A phenylalanine in a loop sits at the heart of this site on a streptococcal deoxyribonuclease, its ring met by hydrophobic side chains from all three CDRs of a nanobody. Every structure and binding effect described here is predicted by computation, not measured.

Target: MIYRIGLVQNAINIRAQQAAEAEQARQETARLAAEQQQTRIVYVARNGTADVYWYSMENMPSNTRFDRVVSMTEADAIASGKRHTSKE

Starting nanobody: EVQLVESGGGVVQPGGSLRLSCAASGFTFSNSWDAWYRQAAGIERELIASIIGDRPGVYVDSVKGRFTISRDNSENTMYLQMNSLRAEDTGLYYCARLDLRRPNHDYWGQGTLVTVSS

Here is the predicted structure of the unmutated complex.
Amino acid sequence: MIYRIGLVQNAINIRAQQAAEAEQARQETARLAAEQQQTRIVYVARNGTADVYWYSMENMPSNTRFDRVVSMTEADAIASGKRHTSKE
Amino acid sequence: EVQLVESGGGVVQPGGSLRLSCAASGFTFSNSWDAWYRQAAGIERELIASIIGDRPGVYVDSVKGRFTISRDNSENTMYLQMNSLRAEDTGLYYCARLDLRRPNHDYWGQGTLVTVSS
Repeated sequence: MIYRIGLVQNAINIRAQQAAEAEQARQETARLAAEQQQTRIVYVARNGTADVYWYSMENMPSNTRFDRVVSMTEADAIASGKRHTSKE
Repeated sequence: EVQLVESGGGVVQPGGSLRLSCAASGFTFSNSWDAWYRQAAGIERELIASIIGDRPGVYVDSVKGRFTISRDNSENTMYLQMNSLRAEDTGLYYCARLDLRRPNHDYWGQGTLVTVSS
């Protein structure tokens, strides 16, 4: 029946459209996360030589030399091989 | 506006004691890193002690066991108790406060002179 074939093809088209929309949403989420990394300020101890970065100076250990903490964008920290601390 | 004023410096013999005060105005209790620095003639200003809130003070090795940093939040005042003073402790002592919530917002006092002389 032509009607039955049309229903199967319509279901396939709906699933393809849903998959394309999901991929666009995933790509948009990734794009927004990358933009946040370009603008988000993070903090790095030991004049920027520490391997981890922090989102807030208030979360850093109390024995931190805060006069040796530098700020940078999260993107720059990641490009330097740093990682976000597990302690936030 | 935050203003810091040190006091308590003076002339003292080796082995003596002094208590420095750092009174803050225009800034109520907050998450701040408070510190004492000293500067001897011809030398860069160096950190000697720091404190966050009511947590234990942190010291450089040259003053550990002799100096004690403390903070009185009700008076918005930080202190440095200096015992067993030595000639090499002579210098201009500064207090500083860094707001941990606002980057690049640090405040400095004008300094108080400590002279340890026999």

Numbering runs sequentially along each chain, without an antibody scheme, and all substitutions are in the binder. Initially, binder Trp33, Ile52, Leu98 and Leu100 surround that ring, target Phe66. Binder Asn31 and Arg101 engage target Glu58, while framework Tyr37 hydrogen-bonds to target Asp67. This nanobody is the first working design, and a variant's substitutions are kept only if it improves on the working design.

## Variant 1

I52V shortens a CDR2 side chain lying against target Ser62 and Phe66, while R102V and N104P replace CDR3 residues with no stable contact. The variant is predicted to bind much more weakly. It cannot be placed reliably on the target, so contacts do not explain the loss.

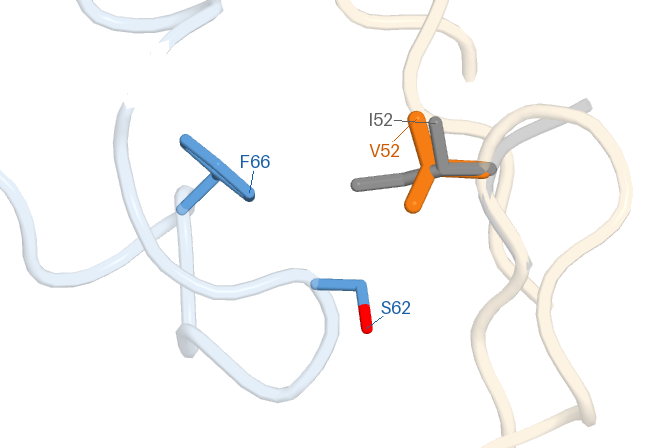
I52V is overlaid on the earlier pose beside target Ser62 and Phe66, with the old side chain gray, the new one orange and target residues blue. Here and below, any dashes link polar atoms that lie close in one sampled model; the text follows the consensus of the predictions, so the two can differ.

## Variant 2

N31D alters the CDR1 residue that hydrogen-bonds to target Glu58. R55N and V58I change CDR2 contacts with target Ser62 and Asn63, and D99E lengthens a CDR3 residue grazing target Met57. The modelled interaction gets much weaker, and no dependable pose emerges. A new carboxylate facing target Glu58 may be repelled, although its effect is not isolated.

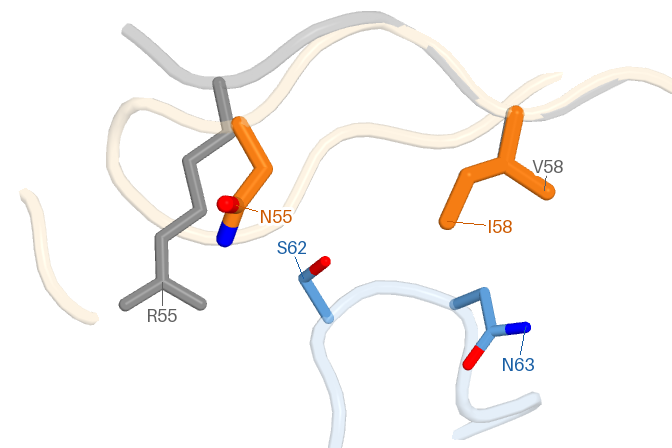
V58I and R55N are overlaid near target Ser62 and Asn63.

## Variant 3

W33H replaces the CDR1 indole resting on target Phe66 and Asp67. In CDR3, L100M changes a contact with target Met57 and Phe66, and P103V one with target Tyr43. The combination is predicted to be damaging. Its geometry is uncertain, but the smaller, more polar histidine may cover the target's phenyl ring less well.

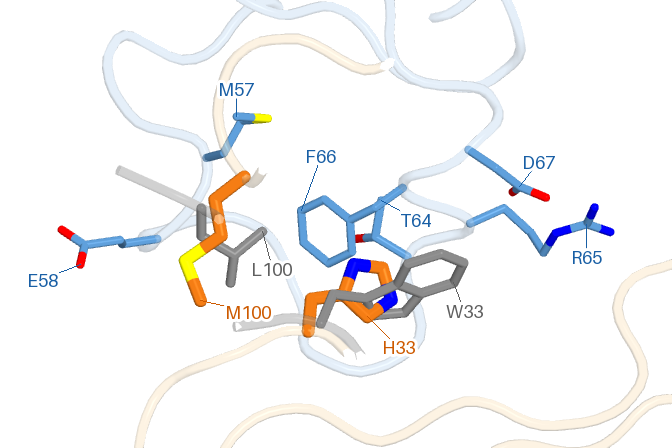
L100M and W33H are overlaid near target Met57, Phe66 and Asp67.

## Variant 4

W33F puts a smaller ring at the contact with target Phe66 and Asp67, and R101K replaces the arginine salt-bridged to target Glu58. V58Q and P103V alter residues touching target Asn63 and Tyr43. Much weaker binding is predicted, with no trustworthy pose. Aromatic character alone may not replace the broad indole, though the other substitutions could contribute.

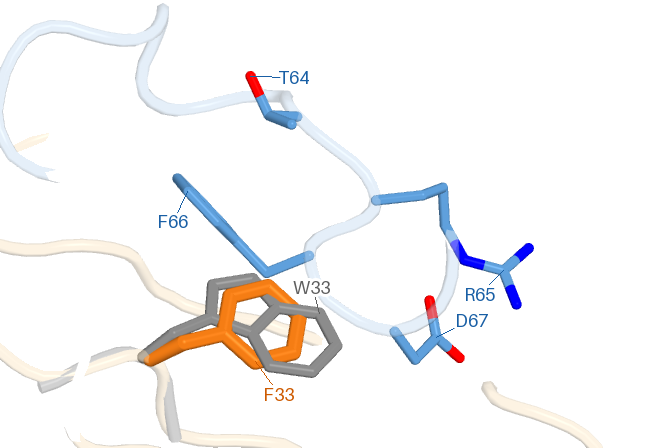
W33F is superimposed beside the target loop from Thr64 to Asp67.

## Variant 5

W33M and L98Y change neighbours of target Phe66, while V58L and P103V change those of target Asn63 and Tyr43. Together they are predicted to be severely damaging. The new contacts are unresolved; exchanging a ring for a flexible chain and a leucine for a bulky phenol plausibly spoils the fit around the phenylalanine.

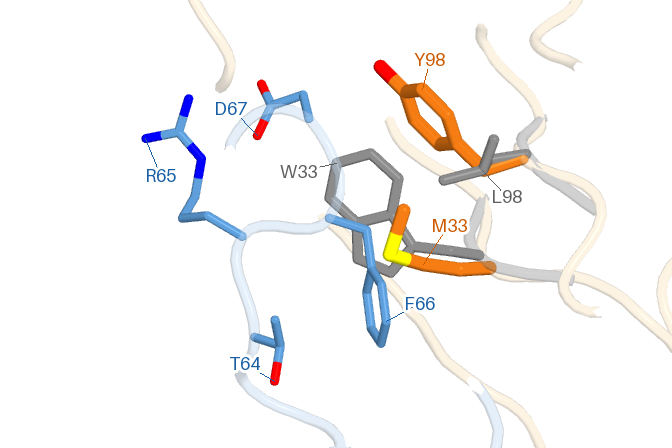
W33M and L98Y are overlaid beside target Arg65, Phe66 and Asp67.

## Variant 6

W33S removes the indole from target Phe66, and L100W enlarges the leucine touching that ring and target Met57. V58E adds charge beside target Asn63, and D99M removes it near target Met57. This variant is predicted to bind far more weakly and has no clear placement. A tryptophan in CDR3 may be unable to make up for the one lost from CDR1.

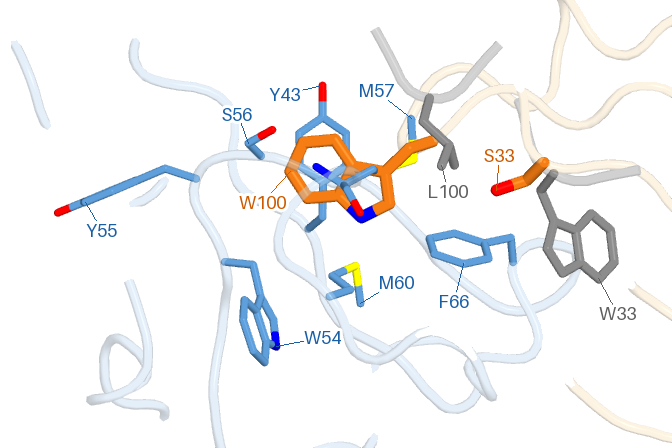
L100W and W33S are superimposed near target Tyr43, Met57 and Phe66.

## Variant 7

N31Y and R101Y replace the polar partners of target Glu58, and W33Y replaces the indole against target Phe66 and Asp67. The modelled interaction gets weaker. With the pose in doubt, one possible reason is that tyrosines reproduce neither the compact hydrogen bond nor the positive charge offered to the glutamate.

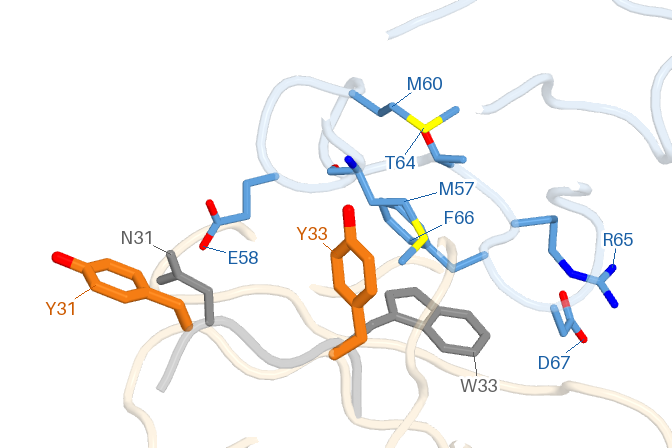
W33Y and N31Y are overlaid near target Glu58, Phe66 and Asp67.

## Variant 8

R55P replaces the arginine against target Ser62, L98W enlarges a contact with target Phe66, and L100I reshapes one with target Met57 and Phe66. The set is predicted to be tolerated, with about the same binding, and is not carried forward.

Binder Pro55 makes no lasting contact, Trp98 lies against target Asp67, and Ile100 keeps the leucine's partners while adding target Glu58. Binder Trp33 gains target Arg65, but Arg101 loses its salt bridge. Gains and losses may roughly cancel.

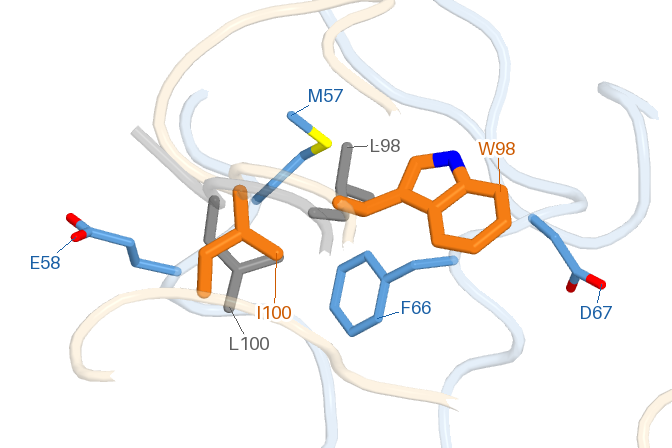
L100I and L98W appear with target Met57, Glu58, Phe66 and Asp67.

## Variant 9

W33V and I52L alter side chains flanking target Phe66, and V58T adds a hydroxyl at the contact with target Asn63. Predicted binding is much weaker. No pose is reliable, but valine probably leaves bare much of the surface that tryptophan covers.

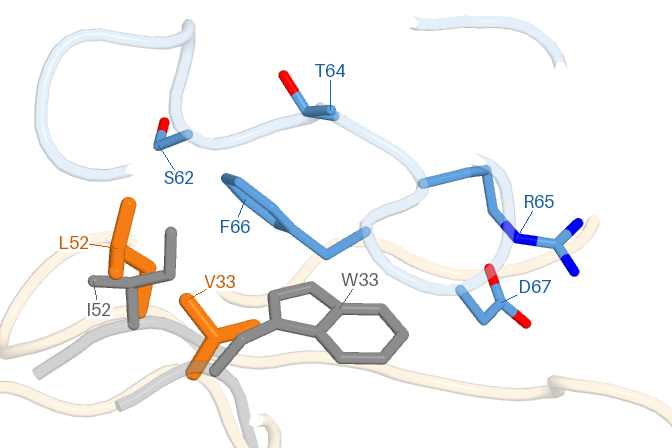
W33V and I52L are overlaid beside target Ser62, Phe66 and Asp67.

## Variant 10

R55L and V58A shrink the residues touching target Ser62 and Asn63, while H105D adds an acid at a CDR3 position without a steady partner. The result is predicted to be strongly damaging, and its arrangement is uncertain. Reduced CDR2 packing could be responsible, as could extra negative charge near a site bearing acidic residues.

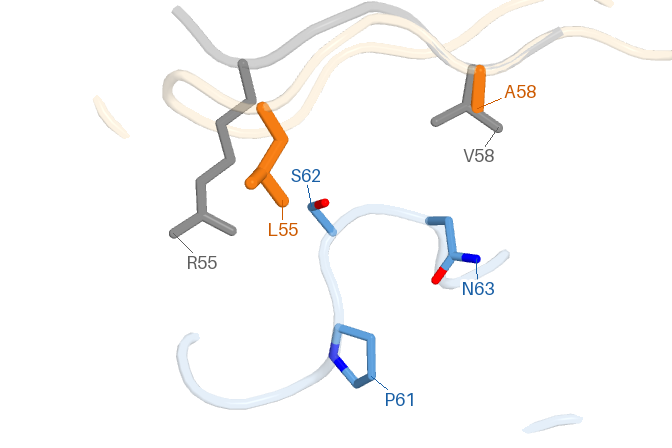
V58A and R55L are superimposed beside target Pro61, Ser62 and Asn63.

## Variant 11

R55Y and V58A change the contacts with target Ser62 and Asn63, L98I the one with target Phe66, and R101K the salt bridge to target Glu58. The modelled interaction becomes far weaker, without a credible pose. Several shape changes may add up, but none can be singled out.

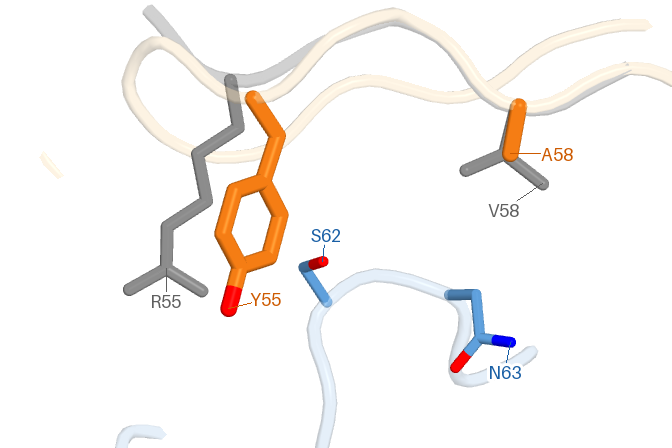
R55Y and V58A are overlaid next to target Ser62 and Asn63.

## Variant 12

L100A cuts back the leucine on target Met57 and Phe66, R101W removes the charge paired with target Glu58, and R55T shortens the neighbour of target Ser62. The nanobody is predicted to bind much more weakly. Its contacts cannot be assigned, though losing hydrophobic cover and a complementary charge together is a plausible cause.

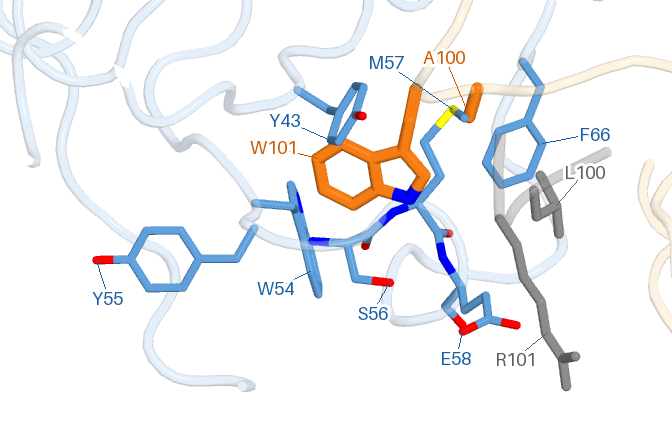
R101W and L100A are overlaid near target Met57, Glu58 and Phe66.

## Variant 13

V58A trims the contact with target Asn63, and P103Y replaces the proline on target Tyr43. H105T and D106T change CDR3 residues lacking persistent contacts. Weaker binding is predicted. The pose is unsettled, so lost packing and a more flexible CDR3 remain only possible explanations.

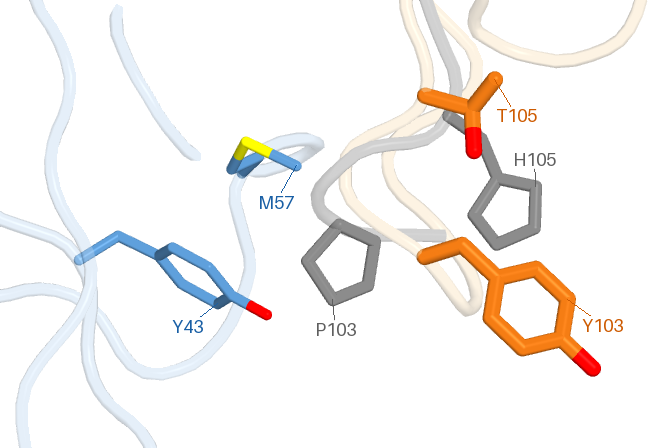
P103Y and H105T are superimposed near target Tyr43 and Met57.

## Variant 14

N31S and R101K alter the hydrogen-bond and salt-bridge partners of target Glu58. I52V shortens the residue against target Ser62 and Phe66, and R102V replaces an arginine with no regular contact. The combination is predicted to be advantageous and becomes the working design.

Binder Ser31 preserves the hydrogen bond, while Lys101 touches the glutamate without a salt bridge. Binder Val52 keeps the isoleucine's partners, and Val102 just brushes target Met57. These contacts do not readily explain the gain, but they suggest that the salt bridge is dispensable here.

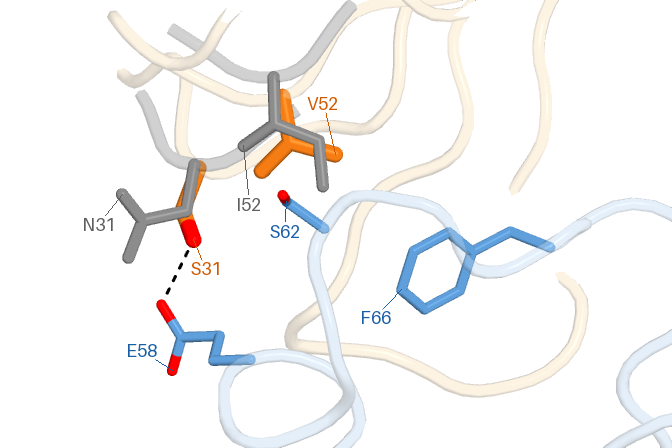
I52V and N31S appear with target Glu58, Ser62 and Phe66.

## Variant 15

N104P replaces a CDR3 asparagine that now skims target Ser71. G53N in CDR2 and D106I in CDR3 change residues with no settled contact. This variant is predicted to bind much more tightly, and all three substitutions enter the working design.

Binder Pro104 nestles among target Tyr43, Met57, Val69 and Val70, and Ile106 rests against target Asp67. Binder Asn53 finds no steady partner, and Arg55 leaves target Ser62. The compact proline probably suits the hydrophobic patch, while removing an acid beside target Asp67 may relieve repulsion. Neither effect is isolated.

Context evidently matters: the working design now contains every substitution of variant 1, a set predicted to be severely damaging in the starting sequence.

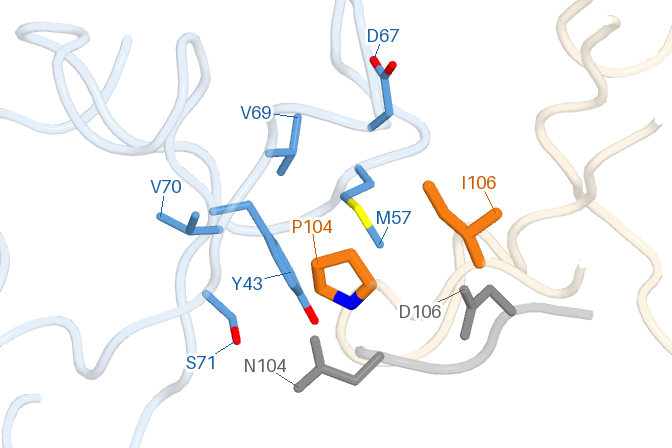
N104P and D106I appear with target Tyr43, Met57, Asp67, Val69 and Val70.

## Variant 16

P104F enlarges the proline among target Tyr43, Met57, Val69 and Val70, and L100V shortens the leucine on target Met57 and Phe66. G57L replaces a glycine grazing target Ser62 and Asn63, and V58T changes the contact with the latter. The modelled interaction gets much weaker, so the working design stands. No secure pose is found; phenylalanine may crowd the patch or release a loop shape that proline maintains.

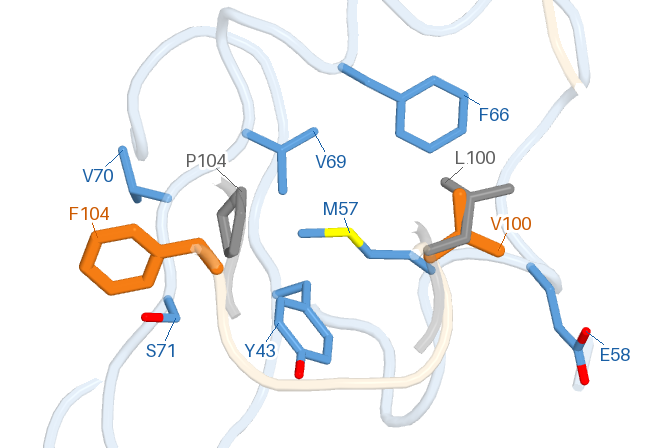
P104F and L100V appear with target Tyr43, Met57, Phe66 and Val69.

## What the target asks of a binder

The best design overall is variant 15, carrying N31S, I52V, G53N, R101K, R102V, N104P and D106I. It is predicted to bind much more tightly than the starting nanobody, with moderate confidence in the modelled interface.

Final nanobody: EVQLVESGGGVVQPGGSLRLSCAASGFTFSSSWDAWYRQAAGIERELIASIVNDRPGVYVDSVKGRFTISRDNSENTMYLQMNSLRAEDTGLYYCARLDLKVPPHIYWGQGTLVTVSS

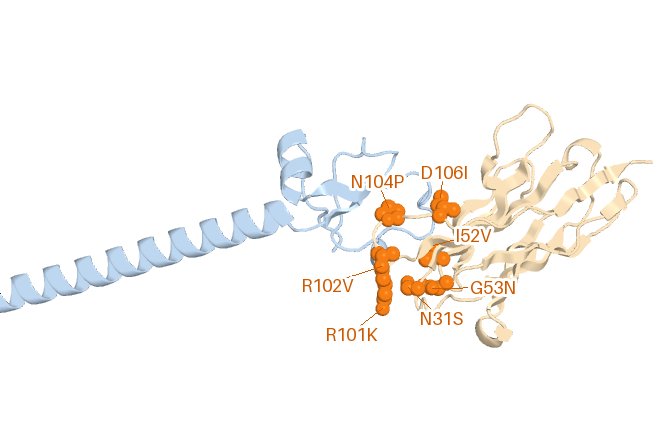
The final complex shows the target in pale blue and the binder in pale orange, with side chains that differ from the start as orange spheres.

The predictions favor broad hydrophobic cover for target Phe66, supplied by binder Trp33, Leu98 and Leu100, with both leucines also reaching target Met57. In the final sequence context, they favor a compact proline at binder position 104 against the patch around target Tyr43, together with a nonpolar residue at 106 beside target Asp67.

At the rim, target Glu58 is suited by a small hydrogen-bonding residue at binder position 31 and a long basic one at 101, with no salt bridge required. Binder Val52 and Val58 provide small aliphatic contacts for target Ser62 and Asn63. Framework Tyr37 and Leu47 meet target Asp67 and Arg65, although alternatives are untested.

The predictions discourage replacing binder Trp33 or Val58, since every variant that does so is expected to bind more weakly. They also caution against shrinking binder Leu100 or placing acidic or bulky aromatic residues opposite target Glu58. Because substitutions always come in groups, these preferences are inferences from combinations and may shift with the surrounding sequence.